Target, a ParB/Sulfiredoxin domain-containing protein from Bacillota: MAKKWKTTEKVIKKFQEKYKDKAATTLGAVLKDVDPQKIIAINESYDYPSILNDYKMGILKESVEKNGWTNERPDGIYLIELPNGDLLVGGMGNHRAVLAKELGIPSIKASVGLVKFL

Starting nanobody, numbered sequentially along the chain: EVQLVESGGGLVQPGGSLTLSCAASGFTISDASMAWYRQAPGKKRELVAGITRSGRTAYMDSVKGRFTISRDNAKNSVYLQMNSLRAEDTAVYYCAATRSRSMFIEGLFDYWGQGTLVTVSS

The two are predicted to dock like this:
Amino acid sequence: MAKKWKTTEKVIKKFQEKYKDKAATTLGAVLKDVDPQKIIAINESYDYPSILNDYKMGILKESVEKNGWTNERPDGIYLIELPNGDLLVGGMGNHRAVLAKELGIPSIKASVGLVKFL
Amino acid sequence: EVQLVESGGGLVQPGGSLTLSCAASGFTISDASMAWYRQAPGKKRELVAGITRSGRTAYMDSVKGRFTISRDNAKNSVYLQMNSLRAEDTAVYYCAATRSRSMFIEGLFDYWGQGTLVTVSS
């Protein structure tokens, strides 16, 4: 089966249903190394596999082909970390998250916001 | 077209108070969870307070007991009452809306205002 991507907004909805009436937020984000295979969702504005072929992905693929994976502007990848360790793209970094996972990049730097109950 | 317009920012001395307002147009806030975020220069935007569609509230620890978020669905508006202001509360404050039922997670908000500046200085 091809790589499966969930929708960040749907995953958060399921998380909210599981924890009815609890409030949660992400604490201040921390820049850290992440395993792209733990990134399970992209934002609803993108669709897989079509994101692999859009203009922005083409530019990113060419850069990676020429330069390898660089962690340039890692704060431009924002991931929401659920308590179970699953990572969701949270508004920025959809193309890089998808490509890193597609290419099997073992580690990338990203800005990570851990979900905490209030 | 959906718009969120913040007002009420300004310069205030430490210990002072301000009330921020956020007027919504182009949608009915009774269908949304609402939040206030803030961003100080050179810092990451952070959640200050949120209020669910049903009226349940949550606050970041450093503002708890000092700030109160409220909603007035009849006026299609959200407010942030800020008391006992401190220098570290200096920031641009943003109103944000999400159709999420109870989560205030940056990156999932559908609409953002332009921001209103709050400066707390002697």

All structures and effects on binding below are computed predictions, plausible but not measured.

## Step 1: F104L/L108R

Predicted affinity rose sharply with F104L/L108R, both in CDR3, and this variant became the parent. The starting nanobody had no reliable pose. Now L104 lay against target T25 and formed backbone hydrogen bonds with target A24 and T26, much as neighbouring strands do. R108 made a salt bridge to target E9 and hydrogen bonds to target N43 and G90.

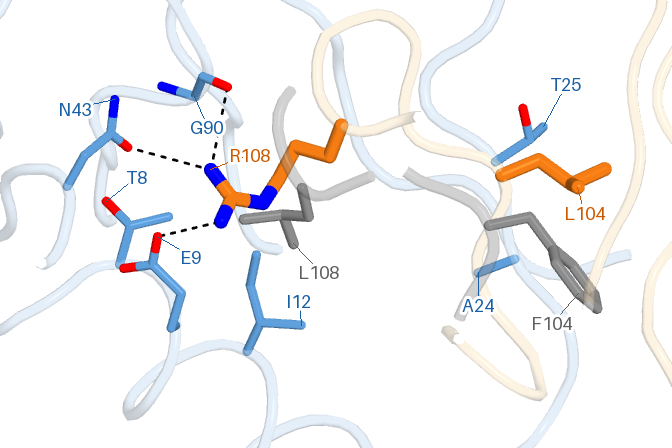
F104L/L108R near target E9, A24, T25, N43 and G90, with old side chains gray, new ones orange and target residues blue. Dashes in these pictures mark polar contacts in a single prediction; the description keeps to bonds found in a majority of the models.

## Step 2: T57Y/L104Q

T57Y/L104Q gave a predicted loss. The binder shifted pose, and Q104 kept none of the leucine's contacts with target A24, T25 and T26. In CDR2, T57 had grazed target L118, whereas Y57 found no lasting partner. A polar side chain may suit position 104 poorly, though the tyrosine could also have contributed.

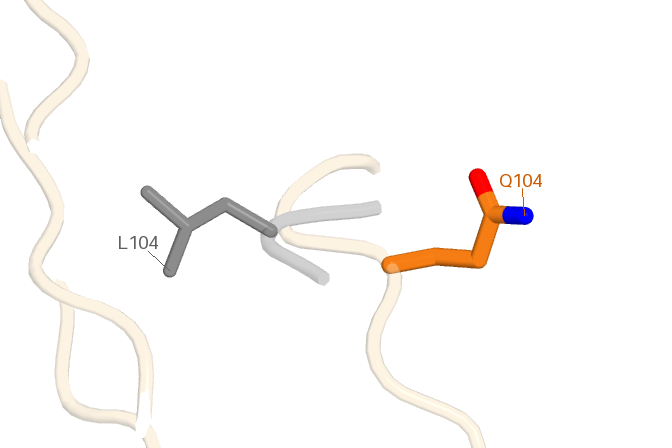
L104Q, with the old binder laid onto the new pose and no target residue near enough to draw.

## Step 3: A58P/R101K

A58P/R101K was expected to reduce affinity greatly. In CDR2, proline rested on target T25 and L118 just as alanine had. In CDR3, K101 lost the arginine's salt bridge to target D21, and other loop contacts shifted. Lysine's shorter reach or proline's constraint on the backbone could have been responsible.

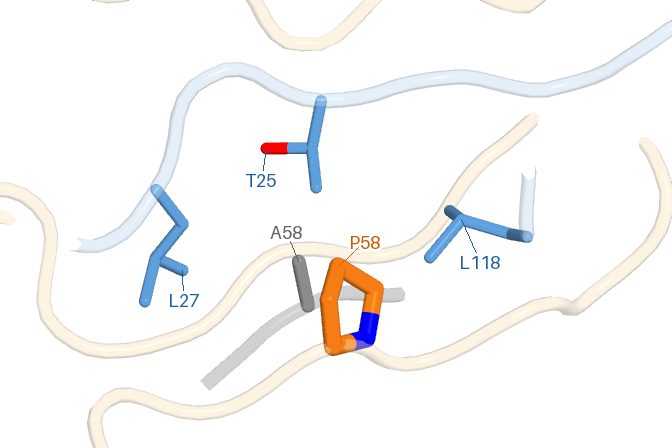
A58P beside target T25, L27 and L118.

## Step 4: I105V/E106L

With I105V/E106L, predicted affinity fell steeply. The binder could no longer be placed with confidence. In the parent's CDR3, I105 had packed against target I12, T26 and I80, while E106 touched target L27 and hydrogen-bonded through its backbone to T26. Valine may have underfilled that largely hydrophobic patch, but its effect was not separated from that of E106L.

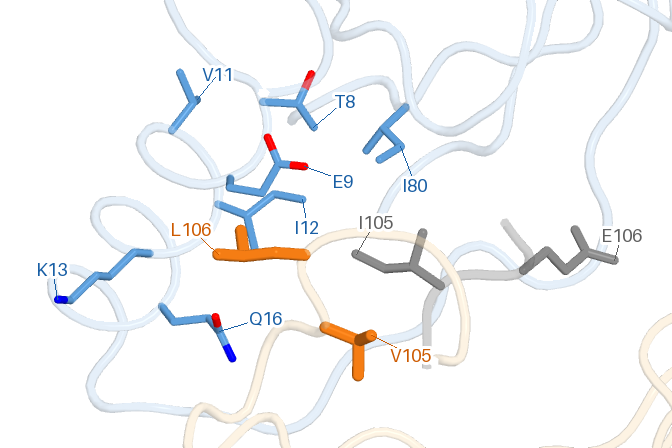
I105V/E106L laid onto the parent's pose, near target E9, I12, Q16 and I80.

## Step 5: T52S/S102T

The T52S/S102T variant was expected to be a much weaker binder. No dependable pose remained. T52 in CDR2 had only skimmed target A23 and L118, but S102 in CDR3 had hydrogen-bonded to target Q16 and the backbones of D21 and A24. Threonine retains a hydroxyl, so its extra methyl group may have crowded this site.

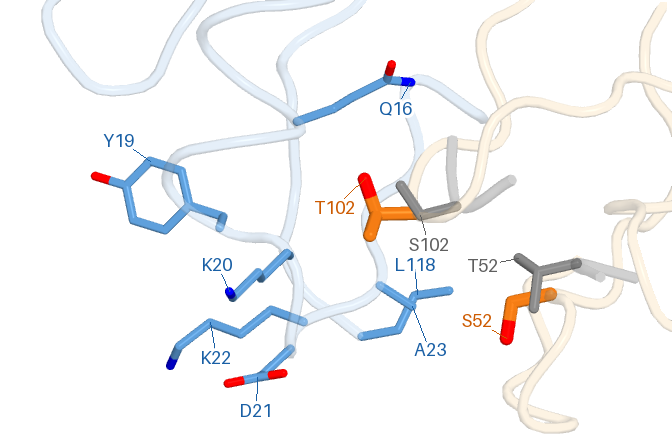
T52S/S102T with target Q16, D21, K22, A23 and L118.

## Step 6: Y59L/R108H

Y59L/R108H brought a large predicted loss. Position 59 in CDR2 stayed at the fringe of target L27. H108 touched target E9 and I12 but lacked the arginine's salt bridge, its hydrogen bonds and its packing against target I80 and G90. These missing contacts offered the likelier explanation.

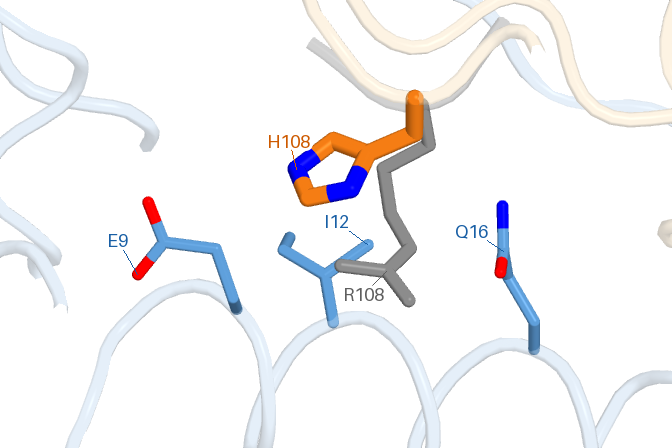
R108H near target E9, I12 and Q16, with the old binder laid onto the new pose.

## Step 7: Y59L/S102I

Predicted affinity decreased greatly with Y59L/S102I. The pose became unreliable, leaving only the old contacts to interpret. Y59 had hardly reached target L27, whereas S102 had bonded to target Q16, D21 and A24. Isoleucine, bulkier and without a hydroxyl, probably fitted this polar site badly.

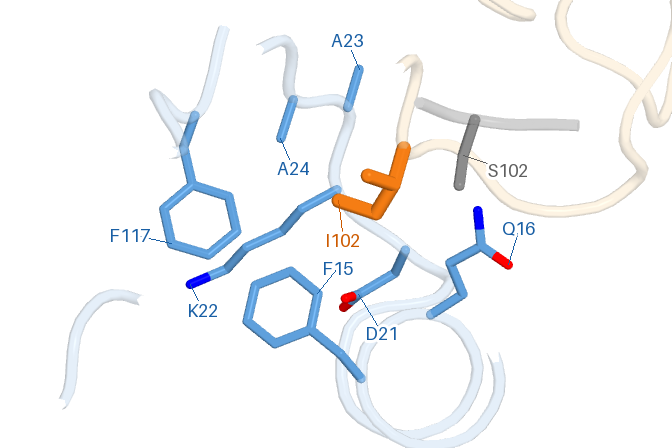
S102I among target F15, Q16, D21 and A24.

## Step 8: L104I/R108L

Predicted affinity increased with L104I/R108L, which became the parent. I104 kept the backbone pairing with target A24 and T26. L108 gave up the arginine's polar bonds and packed against target T8, I80 and G90, so those bonds were evidently dispensable here. Elsewhere, binder R53 gained a salt bridge to target D21, and binder E106 met target Y78.

With leucine restored at 108, this design differed from the start only by F104I. That mutation alone therefore sufficed for the predicted gain over the start.

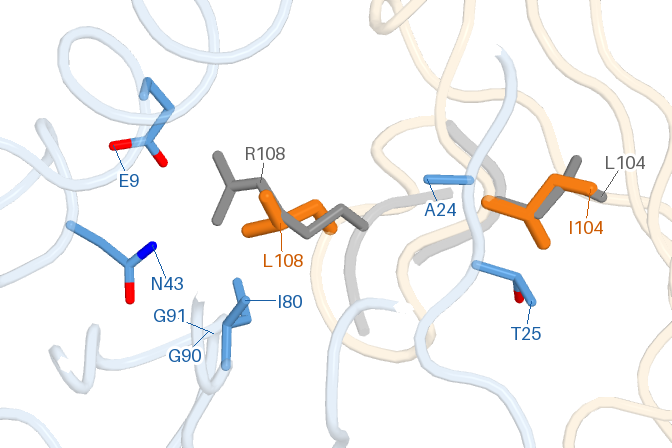
L104I/R108L with target E9, A24, T25, I80 and G90.

## Step 9: R56S/L108F

R56S/L108F left predicted affinity about level, and the parent was retained. In CDR2, S56 only brushed target A23 and L118, losing the arginine's hydrogen bond to the L118 backbone. F108 kept contact with target T8 and G90 and traded I80 for E9 and I12. Both mutations may have been neutral, or their effects may have cancelled.

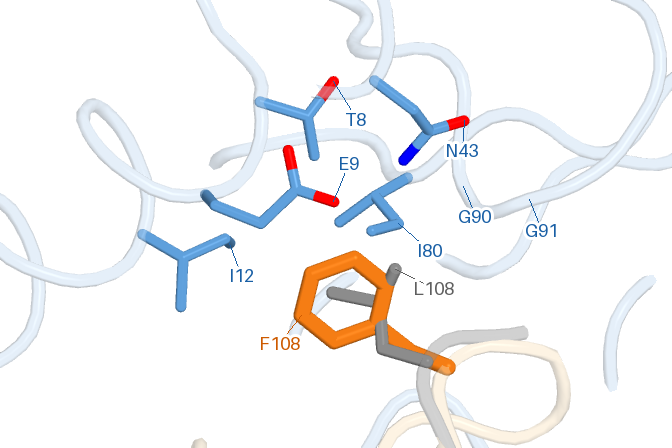
L108F among target T8, E9, I12, I80 and G90.

## Step 10: Y59E/S100H

Y59E/S100H was expected to enhance affinity and was carried forward as the parent. In CDR3, S100 had hydrogen-bonded to target Q16; H100 instead lay against E9 and I12 on the target helix. E59, like the tyrosine, scarcely met target L27. The ring's broader cover of the helix was a plausible cause, although an effect of the added charge at 59 could not be excluded.

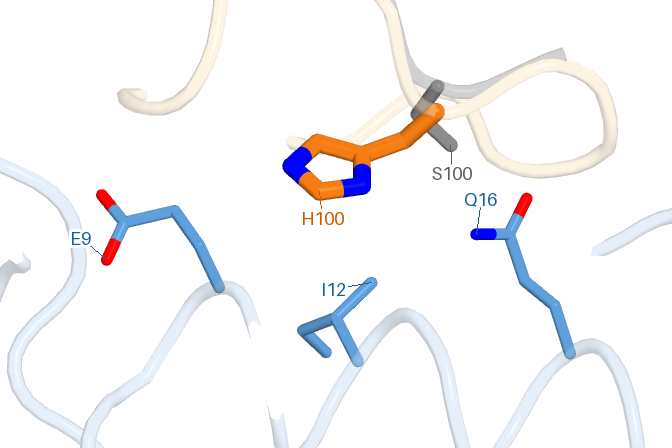
S100H beside target E9, I12 and Q16.

## Step 11: S102Y/I104S

A large predicted loss followed S102Y/I104S. No trustworthy pose emerged. In the parent, S102 and I104 together had paired with the target backbone at A24 and T26. Although such bonds use main-chain atoms, side chains help position them: tyrosine was probably too large at 102, and serine may have been too small and polar to rest on target T25.

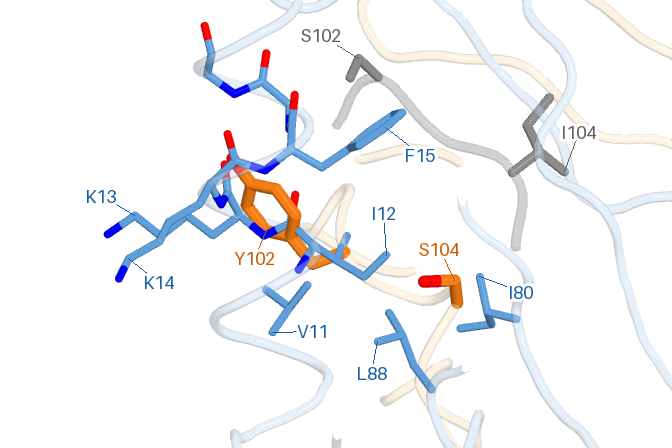
S102Y/I104S laid onto the parent's pose, near target I12, F15, Q16 and I80.

## Step 12: I104F/E106P

Predicted affinity fell far below the parent's with I104F/E106P. As with the starting design, which also carried F104, the binder had no convincing placement. The ring may fit poorly where isoleucine had met target T25. Proline, which lacks an amide hydrogen and restricts the chain, could also have disrupted the backbone bond from binder E106 to target T26.

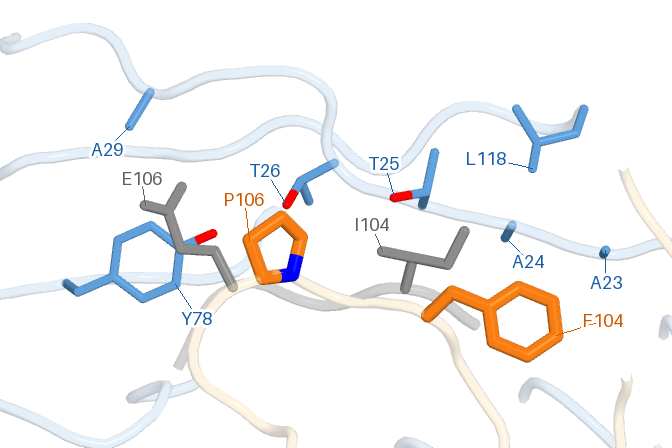
I104F/E106P with target A24, T25, T26 and Y78.

## Step 13: M103I/I105L

M103I/I105L was expected to make a far weaker binder. In CDR3, M103 had reached target I12, F15, Q16, A24 and V115, of which isoleucine kept only F15 and A24. L105 held on to target I12 but lost T26 and I80. Both replacements were hydrophobic, suggesting that this surface also depends on side-chain length and branching.

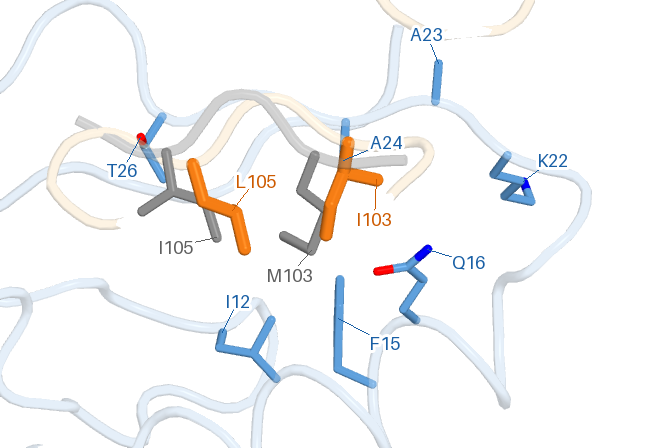
M103I/I105L against target I12, F15, Q16, A24 and T26.

## Step 14: R53G/E59Y

Predicted affinity decreased with R53G/E59Y, both in CDR2. Glycine removed the salt bridge from binder R53 to target D21, and binder R101 lost its backbone hydrogen bond to target Q16. Position 59 remained marginal to target L27. The missing charge pair seemed the simplest cause, though the return to tyrosine may have mattered too.

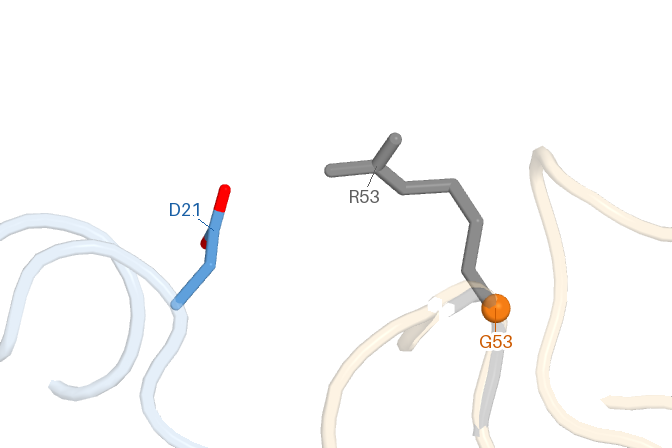
R53G beside target D21.

## Step 15: T52Y/G107Y

T52Y/G107Y was expected to reduce affinity severely. The modelled pose was too uncertain to read. T52 had sat against target A23, and G107 in CDR3 had passed lightly over target Y78, G90 and G91. Either site may have lacked room for an aromatic ring.

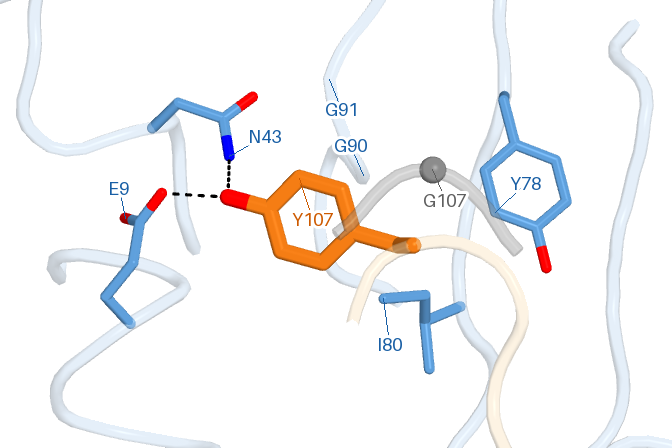
G107Y near target Y78, I80, G90 and G91.

## Step 16: S102K/G107D

S102K/G107D produced a steep predicted loss. K102 still contacted target Q16 but lost the serine's backbone pairing with target A24, while D107 pressed against target Y78. Binder R53 and R101 both lost their salt bridges to target D21. The long lysine may have displaced this part of the interface, consistent with the predicted losses in every variant that replaced S102.

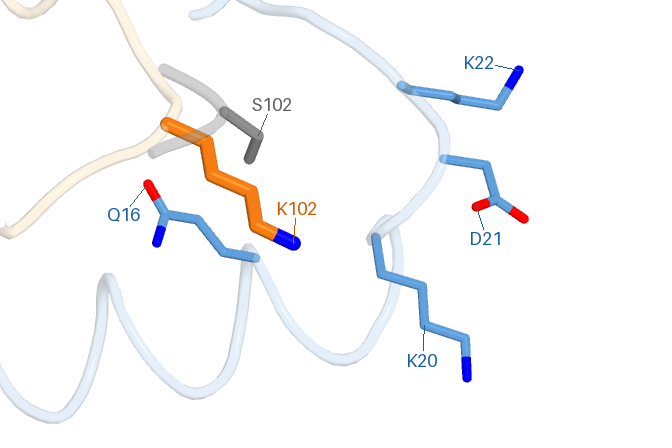
S102K with target Q16, K20, D21 and K22.

## The final design

The best design was the parent from step 10, which carried Y59E/S100H/F104I relative to the start. It had a confidently modelled interface and was expected to be a far stronger binder than the starting nanobody.

Final sequence: EVQLVESGGGLVQPGGSLTLSCAASGFTISDASMAWYRQAPGKKRELVAGITRSGRTAEMDSVKGRFTISRDNAKNSVYLQMNSLRAEDTAVYYCAATRHRSMIIEGLFDYWGQGTLVTVSS

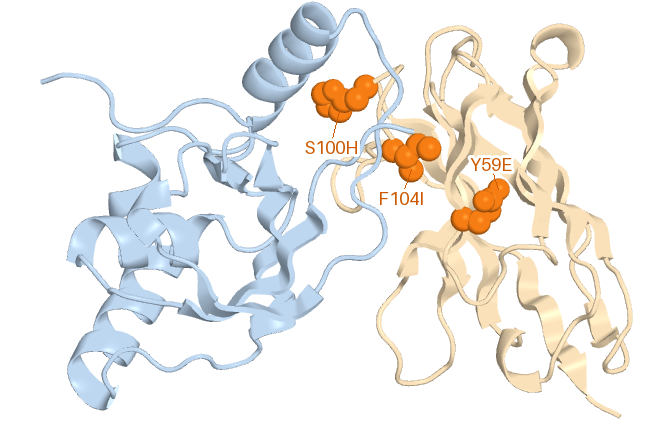
The final complex, with the target pale blue, the binder pale orange and the side chains of Y59E/S100H/F104I as orange spheres.

## What this target wants

The predictions favored a CDR3 that runs along the target loop from A24 to T26, held by backbone hydrogen bonds from binder positions 102, 104 and 106. They favored a small serine at 102 and an aliphatic isoleucine or leucine at 104. Between these, binder M103 and I105 covered the hydrophobic surface formed by target I12, F15, I80 and V115.

Around that core, the preferred design placed arginines at 53 and 101 against target D21, and at 99 against target E44. Binder H100 lay on the target helix, and binder T52, R56 and A58 together covered target A23, T25 and L118. Position 108 accommodated leucine, arginine or phenylalanine, each of which reached target G90.

The predictions disfavored variants with larger residues at 102 or 107, aromatic or polar residues at 104, reshaped hydrophobic side chains at 103 and 105, leucine or proline at 106, or a lost salt bridge to target D21. Because mutations came in pairs, most of these preferences remained inferences, with isoleucine over phenylalanine at 104 the best supported.